The starting design was a 66-residue minibinder modelled against a DUF2294 family protein from an Actinomycetota bacterium.

Target sequence: MPTDQVHLRGGELNAALASAVVGIYRTHLGRGPSSACTLHNDDVVTVVMREVMTNAERSLAISGSGPDVSNMRRLFQDTMETDFRVAVERLTDRKVVAFISGNSVNPDVAVETFILDAAL

Starting binder sequence: DDDDDIRYITFMFIVYLGGDADDEDGPYHVFFFTYEINDDDDDDVDVEALYDYFRREALRRAAALA

The two are predicted to dock like this:
């Protein structure tokens, strides 16, 4: 089945990118975020997700173990890198030259940023 | 900077229906909202305000489907 989405642009491309990243989160963590915001400009794609923590992680954060949650989240983000690269490169028809992840426990936010080898 | 390009911000909301958000197989609705930015827009684009507006709309639509 052809999933080459070189035809996607603008909002449709954003929606496909958001869906792919959220799906990867769901696969790796057992749940995805409640929302994602996607934008792209030139050679940069950014997906910002909110409410990504599990109930267990939230309990730890509330109990004062927020730094441990953040560190564990970073490790999980690292494990998702291959899946992210495959999905983003397929959807954008570009190579990912840099992958940058971040997370915050309060507020509950995660960010995935991709730098591409050419402008979209 | 007078940028003619049209750019888009796309919001995706996942609303769990009866649900345990930690259950990836639980029922949910997905809503997409795309906001178009162009160089004729005199207003500053306030992304947090857009997020809040579309979040409320997603929740309203989900409740109407219940």
């Amino acid at each position: 089945m052809p999933t080459d989405q070189v035809h996607l642009r603008g909002g449709e491309l954003n929606a496909a990118l958001a869906s792919a990243v959220v799906g990867i989160y769901r696969t790796h963590l057992g749940r995805g975020p409640s929302s994602a915001c996607t934008l792209h400009n030139d050679d940069v794609v950014t997906v910002v997700m909110r409410e990504v923590m599990t109930n267990a992680e939230r309990s730890l954060a509330i109990s004062g173990s927020g730094p441990d949650v953040s560190n564990m989240r970073r490790l999980f983000q690292d494990t998702m890198e291959t899946d992210f690269r495959v999905a983003v490169e397929r959807l954008t028809d570009r190579k990912v030259v840099a992958f940058i992840s971040g997370n915050s426990v309060n507020p509950d936010v995660a960010v995935e940023t991709f730098i591409l080898d050419a402008a979209l | 900077d007078d940028d003619d390009d049209i750019r888009y911000i796309t919001f995706m909301f996942i609303v769990y229906l009866g649900g345990d958000a930690d259950d990836e197989d639980g029922p949910y609705h997905v809503f997409f909202f795309t906001y178009e930015i162009n160089d004729d827009d005199d207003d500053d684009v306030d992304v947090e305000a857009l997020y809040d507006y579309f979040r409320r709309e997603a929740l309203r639509r989900a409740a109407a489907l219940a």

The binder's first strand lay antiparallel to an edge strand of the target, with binder T10, M12 and I14 making backbone hydrogen bonds to target T38, A36 and S34. On one face of this shared sheet, binder Y8, T10, M12 and F32 met the target helix around G11 to V22, and binder Y16 and Y28 reached target R26. On the other, binder F11 and F13 covered target C37 and S35, while binder E48 and Y51 met target R50. At opposite ends, binder R7 rested on target N41 and binder D22 formed a salt bridge with target R31.

Every structure and outcome here is an in silico prediction, not a measurement. Each variant carried swaps in the binder and was compared with the working design, the best one up to that point.

## Variant 1: positions 21 and 42

With A21->R and D42->L, the binder ranked better than the start. In a binder loop, A21 had only grazed target R31. The arginine packed against that residue and hydrogen-bonded to it through the backbone, despite the nearby positive charges of target R31 and R58. In the binder's first helix, position 42 made no steady contact before or after, while binder R7 gained a hydrogen bond to target N41. The closer fit of the loop may have helped, but the swaps were not tested apart. Both entered the working design.

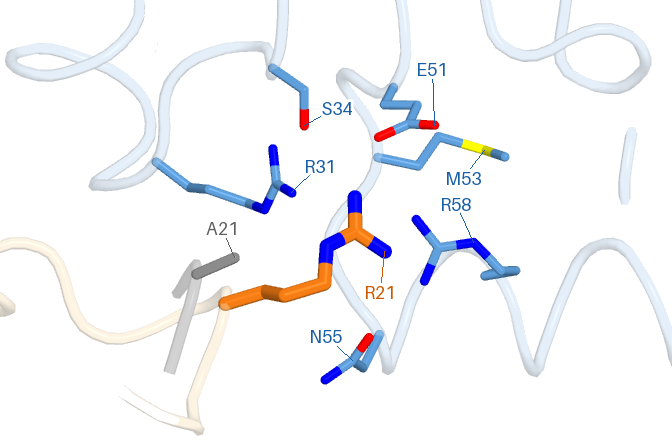
A21->R near target R31, E51 and R58, with the old side chain in gray, the new one in orange and target residues in blue. The close-ups each come from a single predicted structure, whose polar contacts are dashed; the text follows the consensus of the predictions, so the two can differ.

## Variant 2: positions 12 and 13

M12->L with F13->H ranked far worse. In the middle of the pairing strand, binder M12 had packed against target A18, S19 and V22, and binder F13 against target S35. The variant could not be placed with confidence, so there were no new contacts to read. Branched leucine may fit less well than flexible methionine, or the smaller, polar histidine may be a poor substitute for phenylalanine.

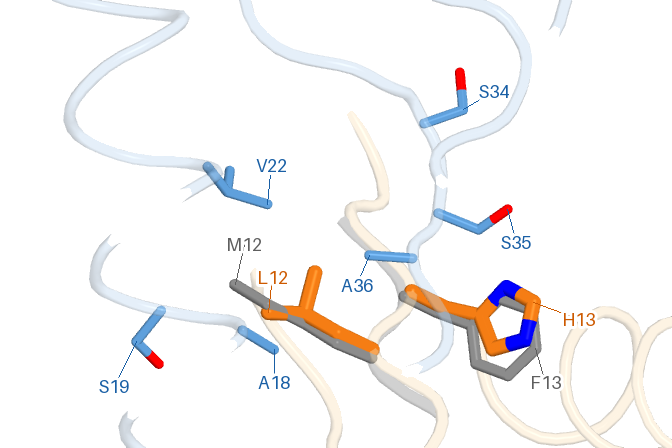
M12->L and F13->H with target A18, S19, V22 and S35.

## Variant 3: positions 39 and 51

The calculation favored D39->A together with Y51->H, and both were carried forward. Position 39, in the binder's first helix, had no steady contact either way. In the second helix, binder Y51 had packed on target R50 but no longer made its original hydrogen bond to target S35. Histidine kept the packing and restored that bond. A compact ring with polar nitrogens plausibly suits a spot between a serine and an arginine, though removing the aspartate may also have contributed.

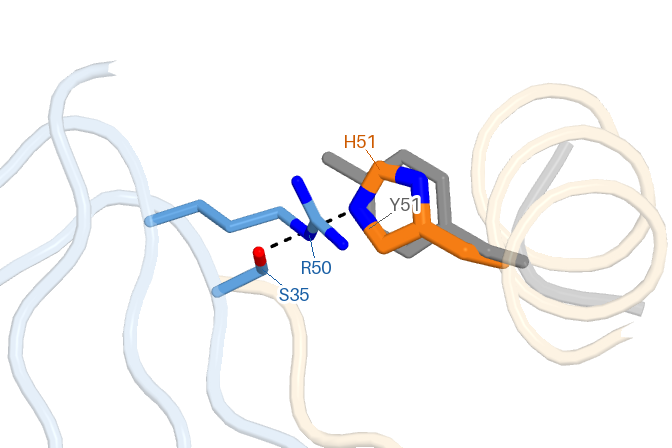
Y51->H beside target S35 and R50.

## Variant 4: positions 7 and 32

Combining R7->G and F32->V gave a variant that ranked worse. Glycine, near the start of the binder's first strand, gave up the arginine's packing and hydrogen bond with target N41. On the second strand, valine hardly reached target A15, which the phenylalanine had covered, and binder M12 lost touch with target V22. Both swaps shortened a contacting side chain, and glycine also tends to loosen a strand, so either could have been responsible.

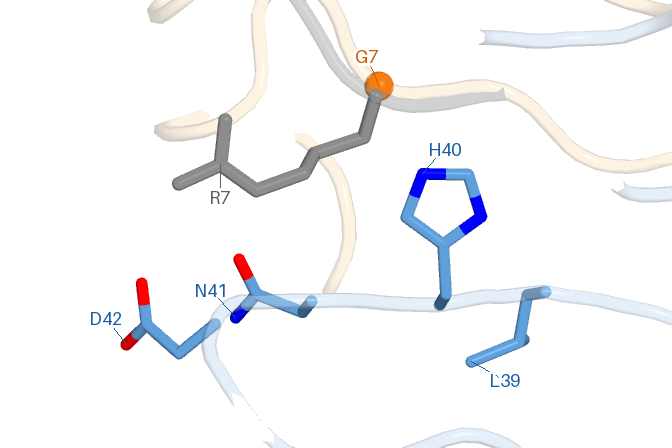
R7->G near target N41 and D42.

## Variant 5: positions 1 and 47

D1->S and V47->R were favored by the calculation and joined the working design. The binder's N-terminal residue had no steady contact in either form. In the second helix, binder V47 had brushed target C37, and the arginine only brushed target L39. Elsewhere, binder L42 now packed on target L39. The swaps made a very acidic binder less negative and may have let its helices settle differently, but their own contacts do not explain the gain.

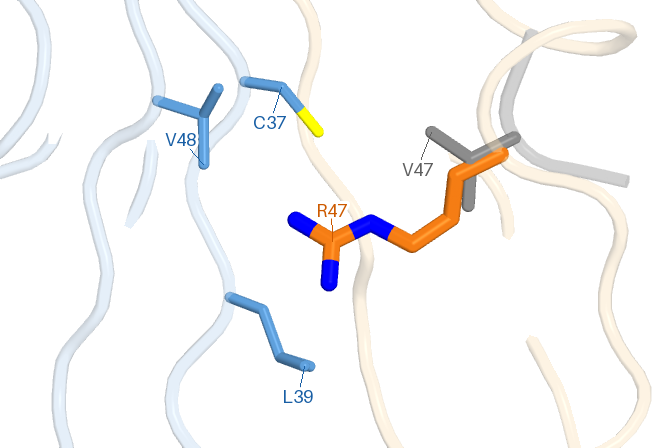
V47->R near target C37, L39 and V48.

## Variant 6: positions 7 and 42

The pair R7->V and L42->F was disfavored. By now binder R7 had added a salt bridge with target D42 to its contacts with target N41, and valine, short and uncharged, kept none of these. Binder L42 had packed on target L39 and N41, whereas phenylalanine met only L39. Along with variant 4, this suggested that the polar end of the target strand suits a long, positive side chain, although the arginine was never replaced alone.

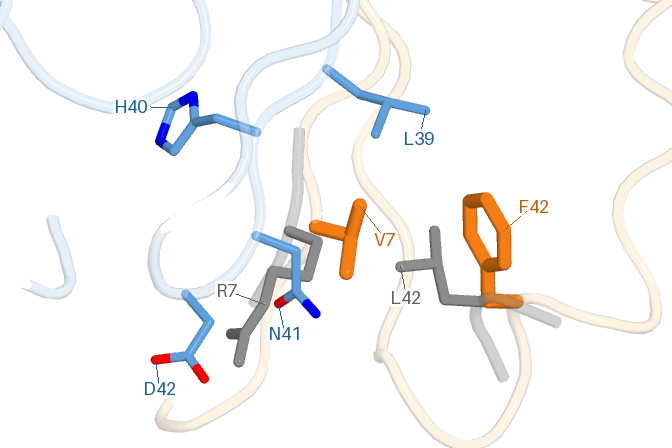
R7->V and L42->F with target L39, N41 and D42.

## Variant 7: positions 9 and 10

Swapping I9->Y and T10->S left the binder ranking far worse. On the pairing strand, tyrosine packed on target C37 and L39, which isoleucine had only skimmed. Serine kept the backbone pairing with target T38 and hydrogen-bonded to the backbone of target G11, but lost threonine's hydrogen bond to target N14 and its packing on target A15.

Binder Y16 gained a bond to the backbone of target G32, but the binder's R7 salt bridge, T34 packing on target G11 and L42 packing on target L39 all disappeared. The ring may have displaced its neighbors, and serine lacks the methyl group that helps threonine pack and favor a strand.

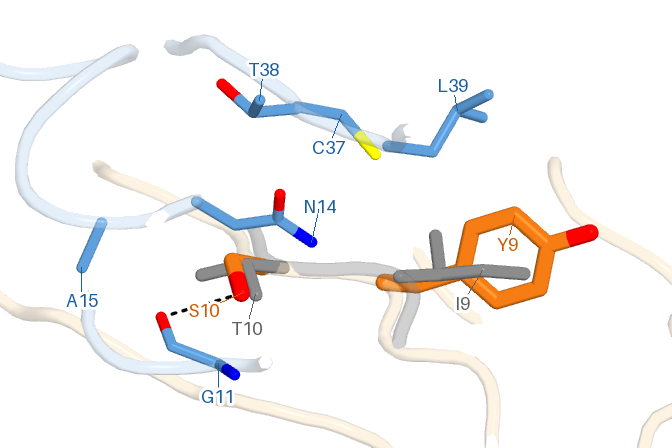
T10->S and I9->Y with target N14, A15, C37 and L39.

## Variant 8: positions 28 and 42

Y28->K with L42->Y ranked worse. From the second strand, binder Y28 had packed against target R26 and hydrogen-bonded to it. Lysine offered only a positive charge close to that arginine, a likely repulsion. Tyrosine at binder position 42 made just glancing contact with target L39 and N41, where leucine had packed. Binder E24 came to rest on target R26, but binder R7 lost its salt bridge, so both ends of the interface were disturbed.

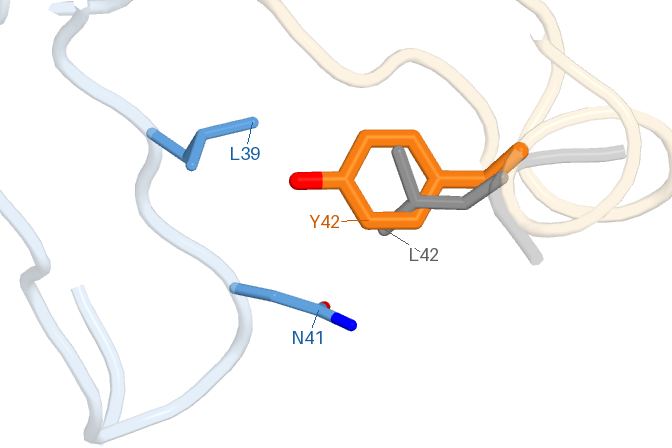
L42->Y near target L39 and N41.

## Variant 9: positions 12 and 21

The calculation strongly disfavored M12->I with R21->H. No reliable binding arrangement emerged. Binder M12 had sat against target A18, S19 and V22, while binder R21 had contacted target R31 and, by this stage, E51. Histidine has less reach than arginine, which may have mattered. Still, a branched replacement for M12 had again accompanied an uncertain complex, hinting that this patch prefers a slender, unbranched chain.

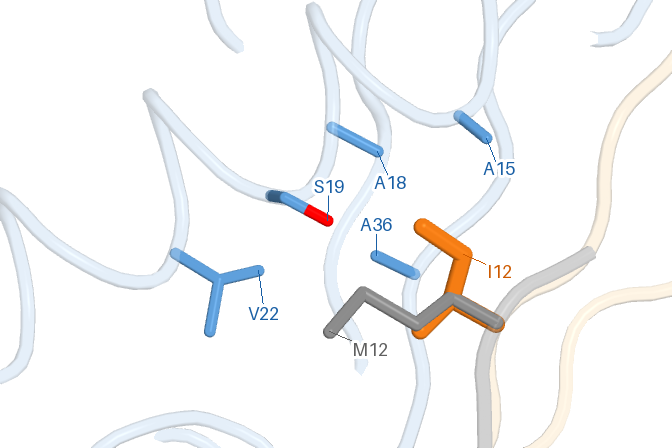
M12->I with target A18, S19, V22 and A36.

## Variant 10: positions 10 and 13

A variant carrying T10->N and F13->H ranked far worse. Neither new residue held a steady contact. Binder position 10 lost target N14 and A15 and even its backbone pairing with target T38, position 13 left target S35, and binder T34 left target G11. Asparagine is a poorer strand former than threonine and may have undone the pairing. However, F13->H had also been part of the steep drop in variant 2, so it remained equally suspect.

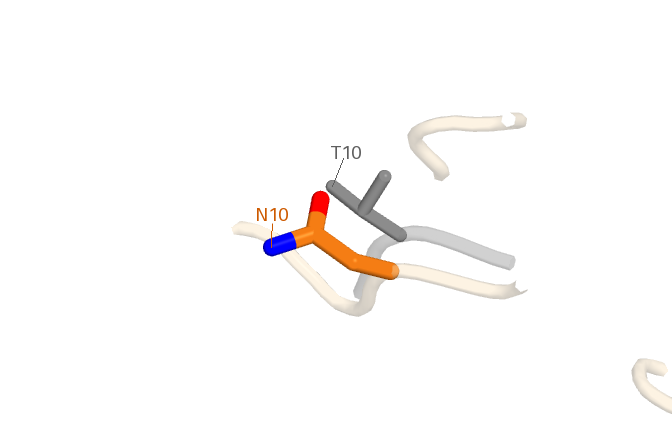
T10->N, with the old binder laid onto the new pose and no target residue close enough to draw.

## Variant 11: positions 8 and 14

Y8->V and I14->L were disfavored by the calculation. Both first-strand positions kept their backbone hydrogen bonds, to target N14 and S34 respectively, and leucine added packing on target V22. Valine, however, reached only target G10, where tyrosine had covered G11 too, and binder T34 also lost G11. Glycines leave a flat surface that suits an aromatic ring, so uncovering it may have outweighed the new leucine contact.

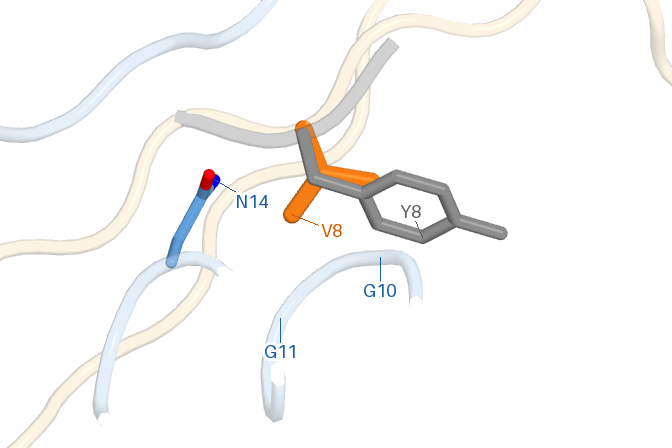
Y8->V with target G10, G11 and N14.

## Variant 12: positions 16 and 42

With Y16->E and L42->F, the design ranked worse. Binder Y16, far along the pairing strand, had hydrogen-bonded to target R26. Glutamate might seem a natural partner for arginine, yet it formed no steady contact, perhaps for lack of reach. Phenylalanine at binder position 42 packed on target L39 and N41 as leucine had. The visible loss was therefore at position 16, though the phenylalanine could not be cleared.

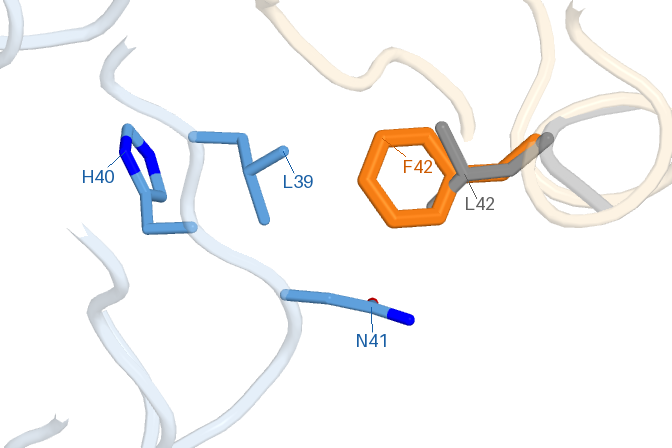
L42->F beside target L39, H40 and N41.

## Variant 13: positions 8 and 42

Y8->R plus L42->I was strongly disfavored. Like valine before it, arginine at binder position 8 kept target G10 and the backbone bond to target N14 but left G11 uncovered. Isoleucine lost leucine's packing on target L39 and N41, and binder R7 no longer paired with target D42. Isoleucine branches next to the backbone and suits a helix less well, which may have compounded the loss of the flat ring.

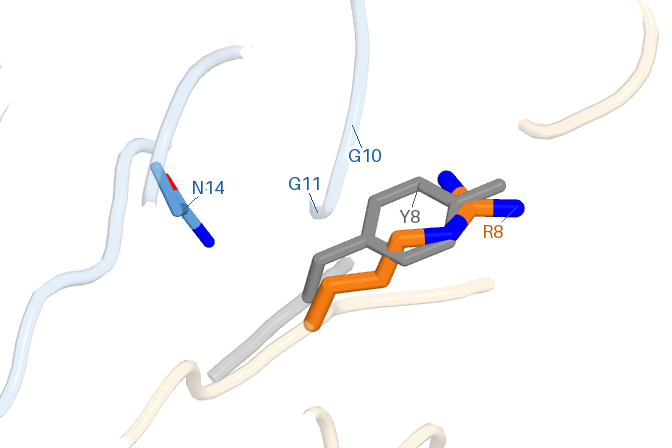
Y8->R with target G10, G11 and N14.

## Variant 14: positions 32 and 48

F32->L with E48->D ranked about the same, and the working design stayed as it was. Leucine still packed on target A15, and aspartate, in the binder's second helix, kept the salt bridge with target R50. Both swaps preserved the chemistry of the contact, which probably explains the tolerance. Binder M12 lost target V22, as in variant 4, so that loss was unlikely to be the whole reason for the earlier drop.

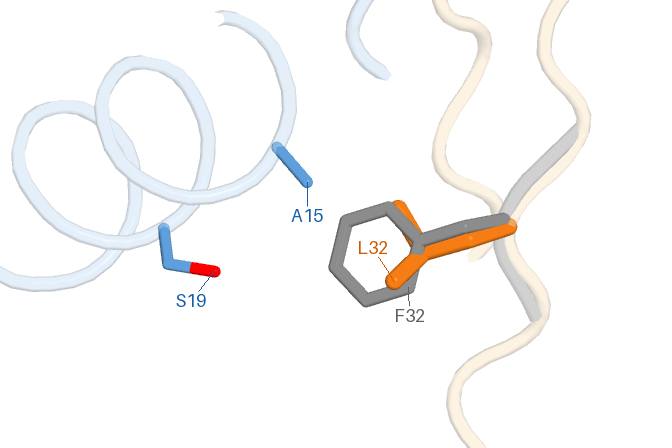
F32->L near target A15 and S19.

## Variant 15: positions 14 and 16

The combination of I14->Q and Y16->M ranked far worse. Its position on the target was too uncertain to read. Binder I14 had paired with the backbone of target S34, and binder Y16 had hydrogen-bonded to target R26. Glutamine favors a strand less than isoleucine does, and methionine has no hydroxyl, so this end of the sheet may have lost both its shape and a polar anchor.

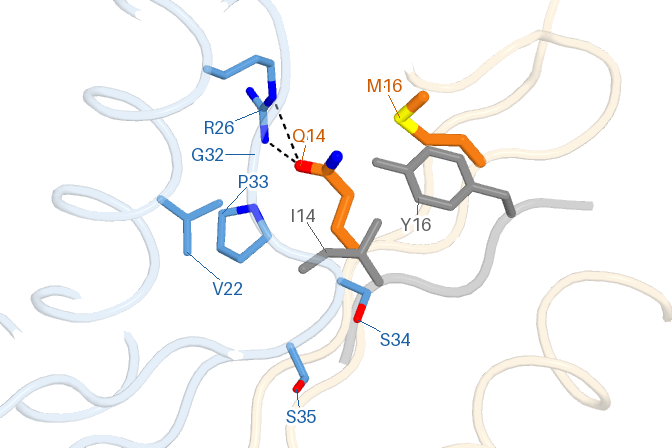
I14->Q and Y16->M with target V22, R26 and S34.

## Variant 16: positions 9 and 24

I9->T and E24->R were heavily disfavored by the calculation. Threonine packed on target L39, which isoleucine had barely met. In the binder loop, E24 had made only faint contacts, whereas arginine packed on target G30 and made backbone hydrogen bonds with target R26 and G30. Binder Y16 gained bonds to the backbone of target G32 and P33. Against these gains, binder R7 lost its salt bridge and binder L42 left target L39. The binder may have shifted unfavorably, or the added positive charge may have been unwelcome near target R26 and R31.

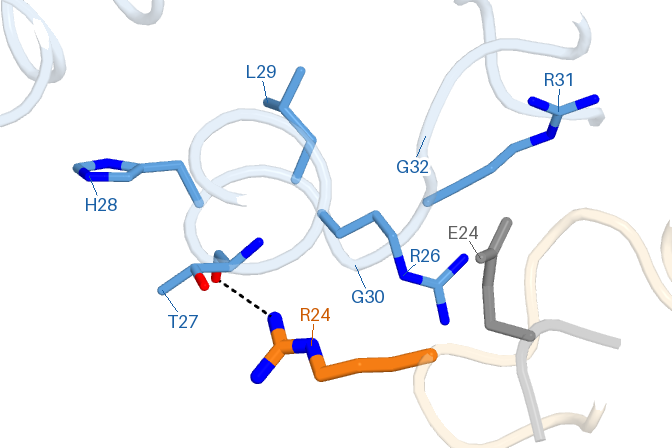
E24->R with target R26, G30 and R31.

## Variant 17: positions 9 and 28

Introducing I9->F and Y28->W made the binder rank far worse. Phenylalanine packed on target C37 and L39, much as tyrosine had. Tryptophan stayed against target R26 but lost the hydrogen bond made by binder Y28. Binder L42 again came off target L39, as it had with every replacement of I9, large or small. Isoleucine may therefore help position the binder's first helix despite scarcely touching the target, although it was never swapped alone.

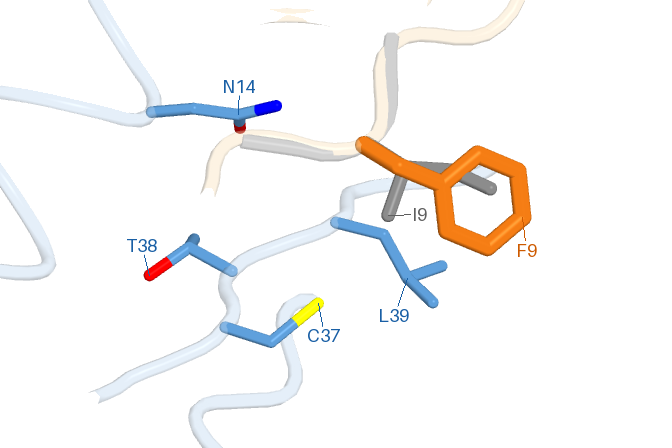
I9->F with target N14, C37, T38 and L39.

## What the predictions favor

The best design was variant 5, carrying D1->S, A21->R, D39->A, D42->L, V47->R and Y51->H. It ranked far better than the start, with a confidently predicted interface.

Final binder sequence: SDDDDIRYITFMFIVYLGGDRDDEDGPYHVFFFTYEINADDLDDVDREALHDYFRREALRRAAALA

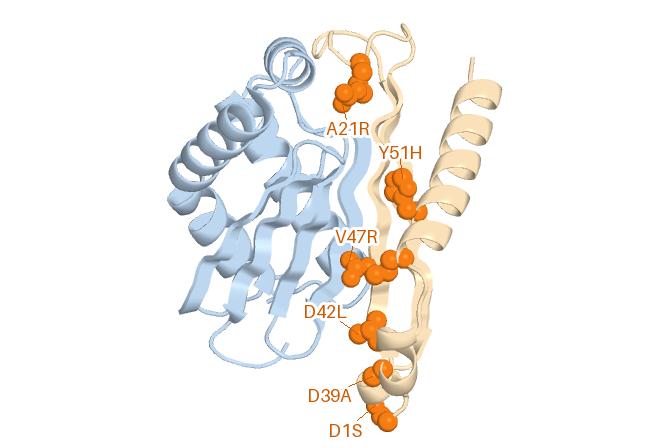
The final complex, with the target in pale blue, the binder in pale orange and side chains that differ from the start as orange spheres.

Because swaps came in pairs, the preferences at single positions are inferences. Above all, the predictions favor an intact binder strand paired with target S34 to T38. Along it, they favor a flat ring at binder position 8 over target G10 and G11, isoleucine at 9, threonine at 10 against target N14 and A15, and unbranched methionine at 12 against target A18, S19 and V22, followed by phenylalanine at 13 and isoleucine at 14.

Around that strand, they favor binder tyrosines at 16 and 28 for target R26, arginine at 7 for target N41 and D42, and leucine at 42 for target L39. The best model also placed binder R21 and D22 at target R31, and binder H51 between target S35 and R50. There appears to be some freedom at binder position 32, where phenylalanine or leucine covered target A15, and at 48, where either acid paired with target R50.

The changes to avoid are those that weaken the strand, strip the tyrosine hydroxyls from target R26, bring positive charge up against it, or gain a local contact while dislodging the binder from target L39 and D42.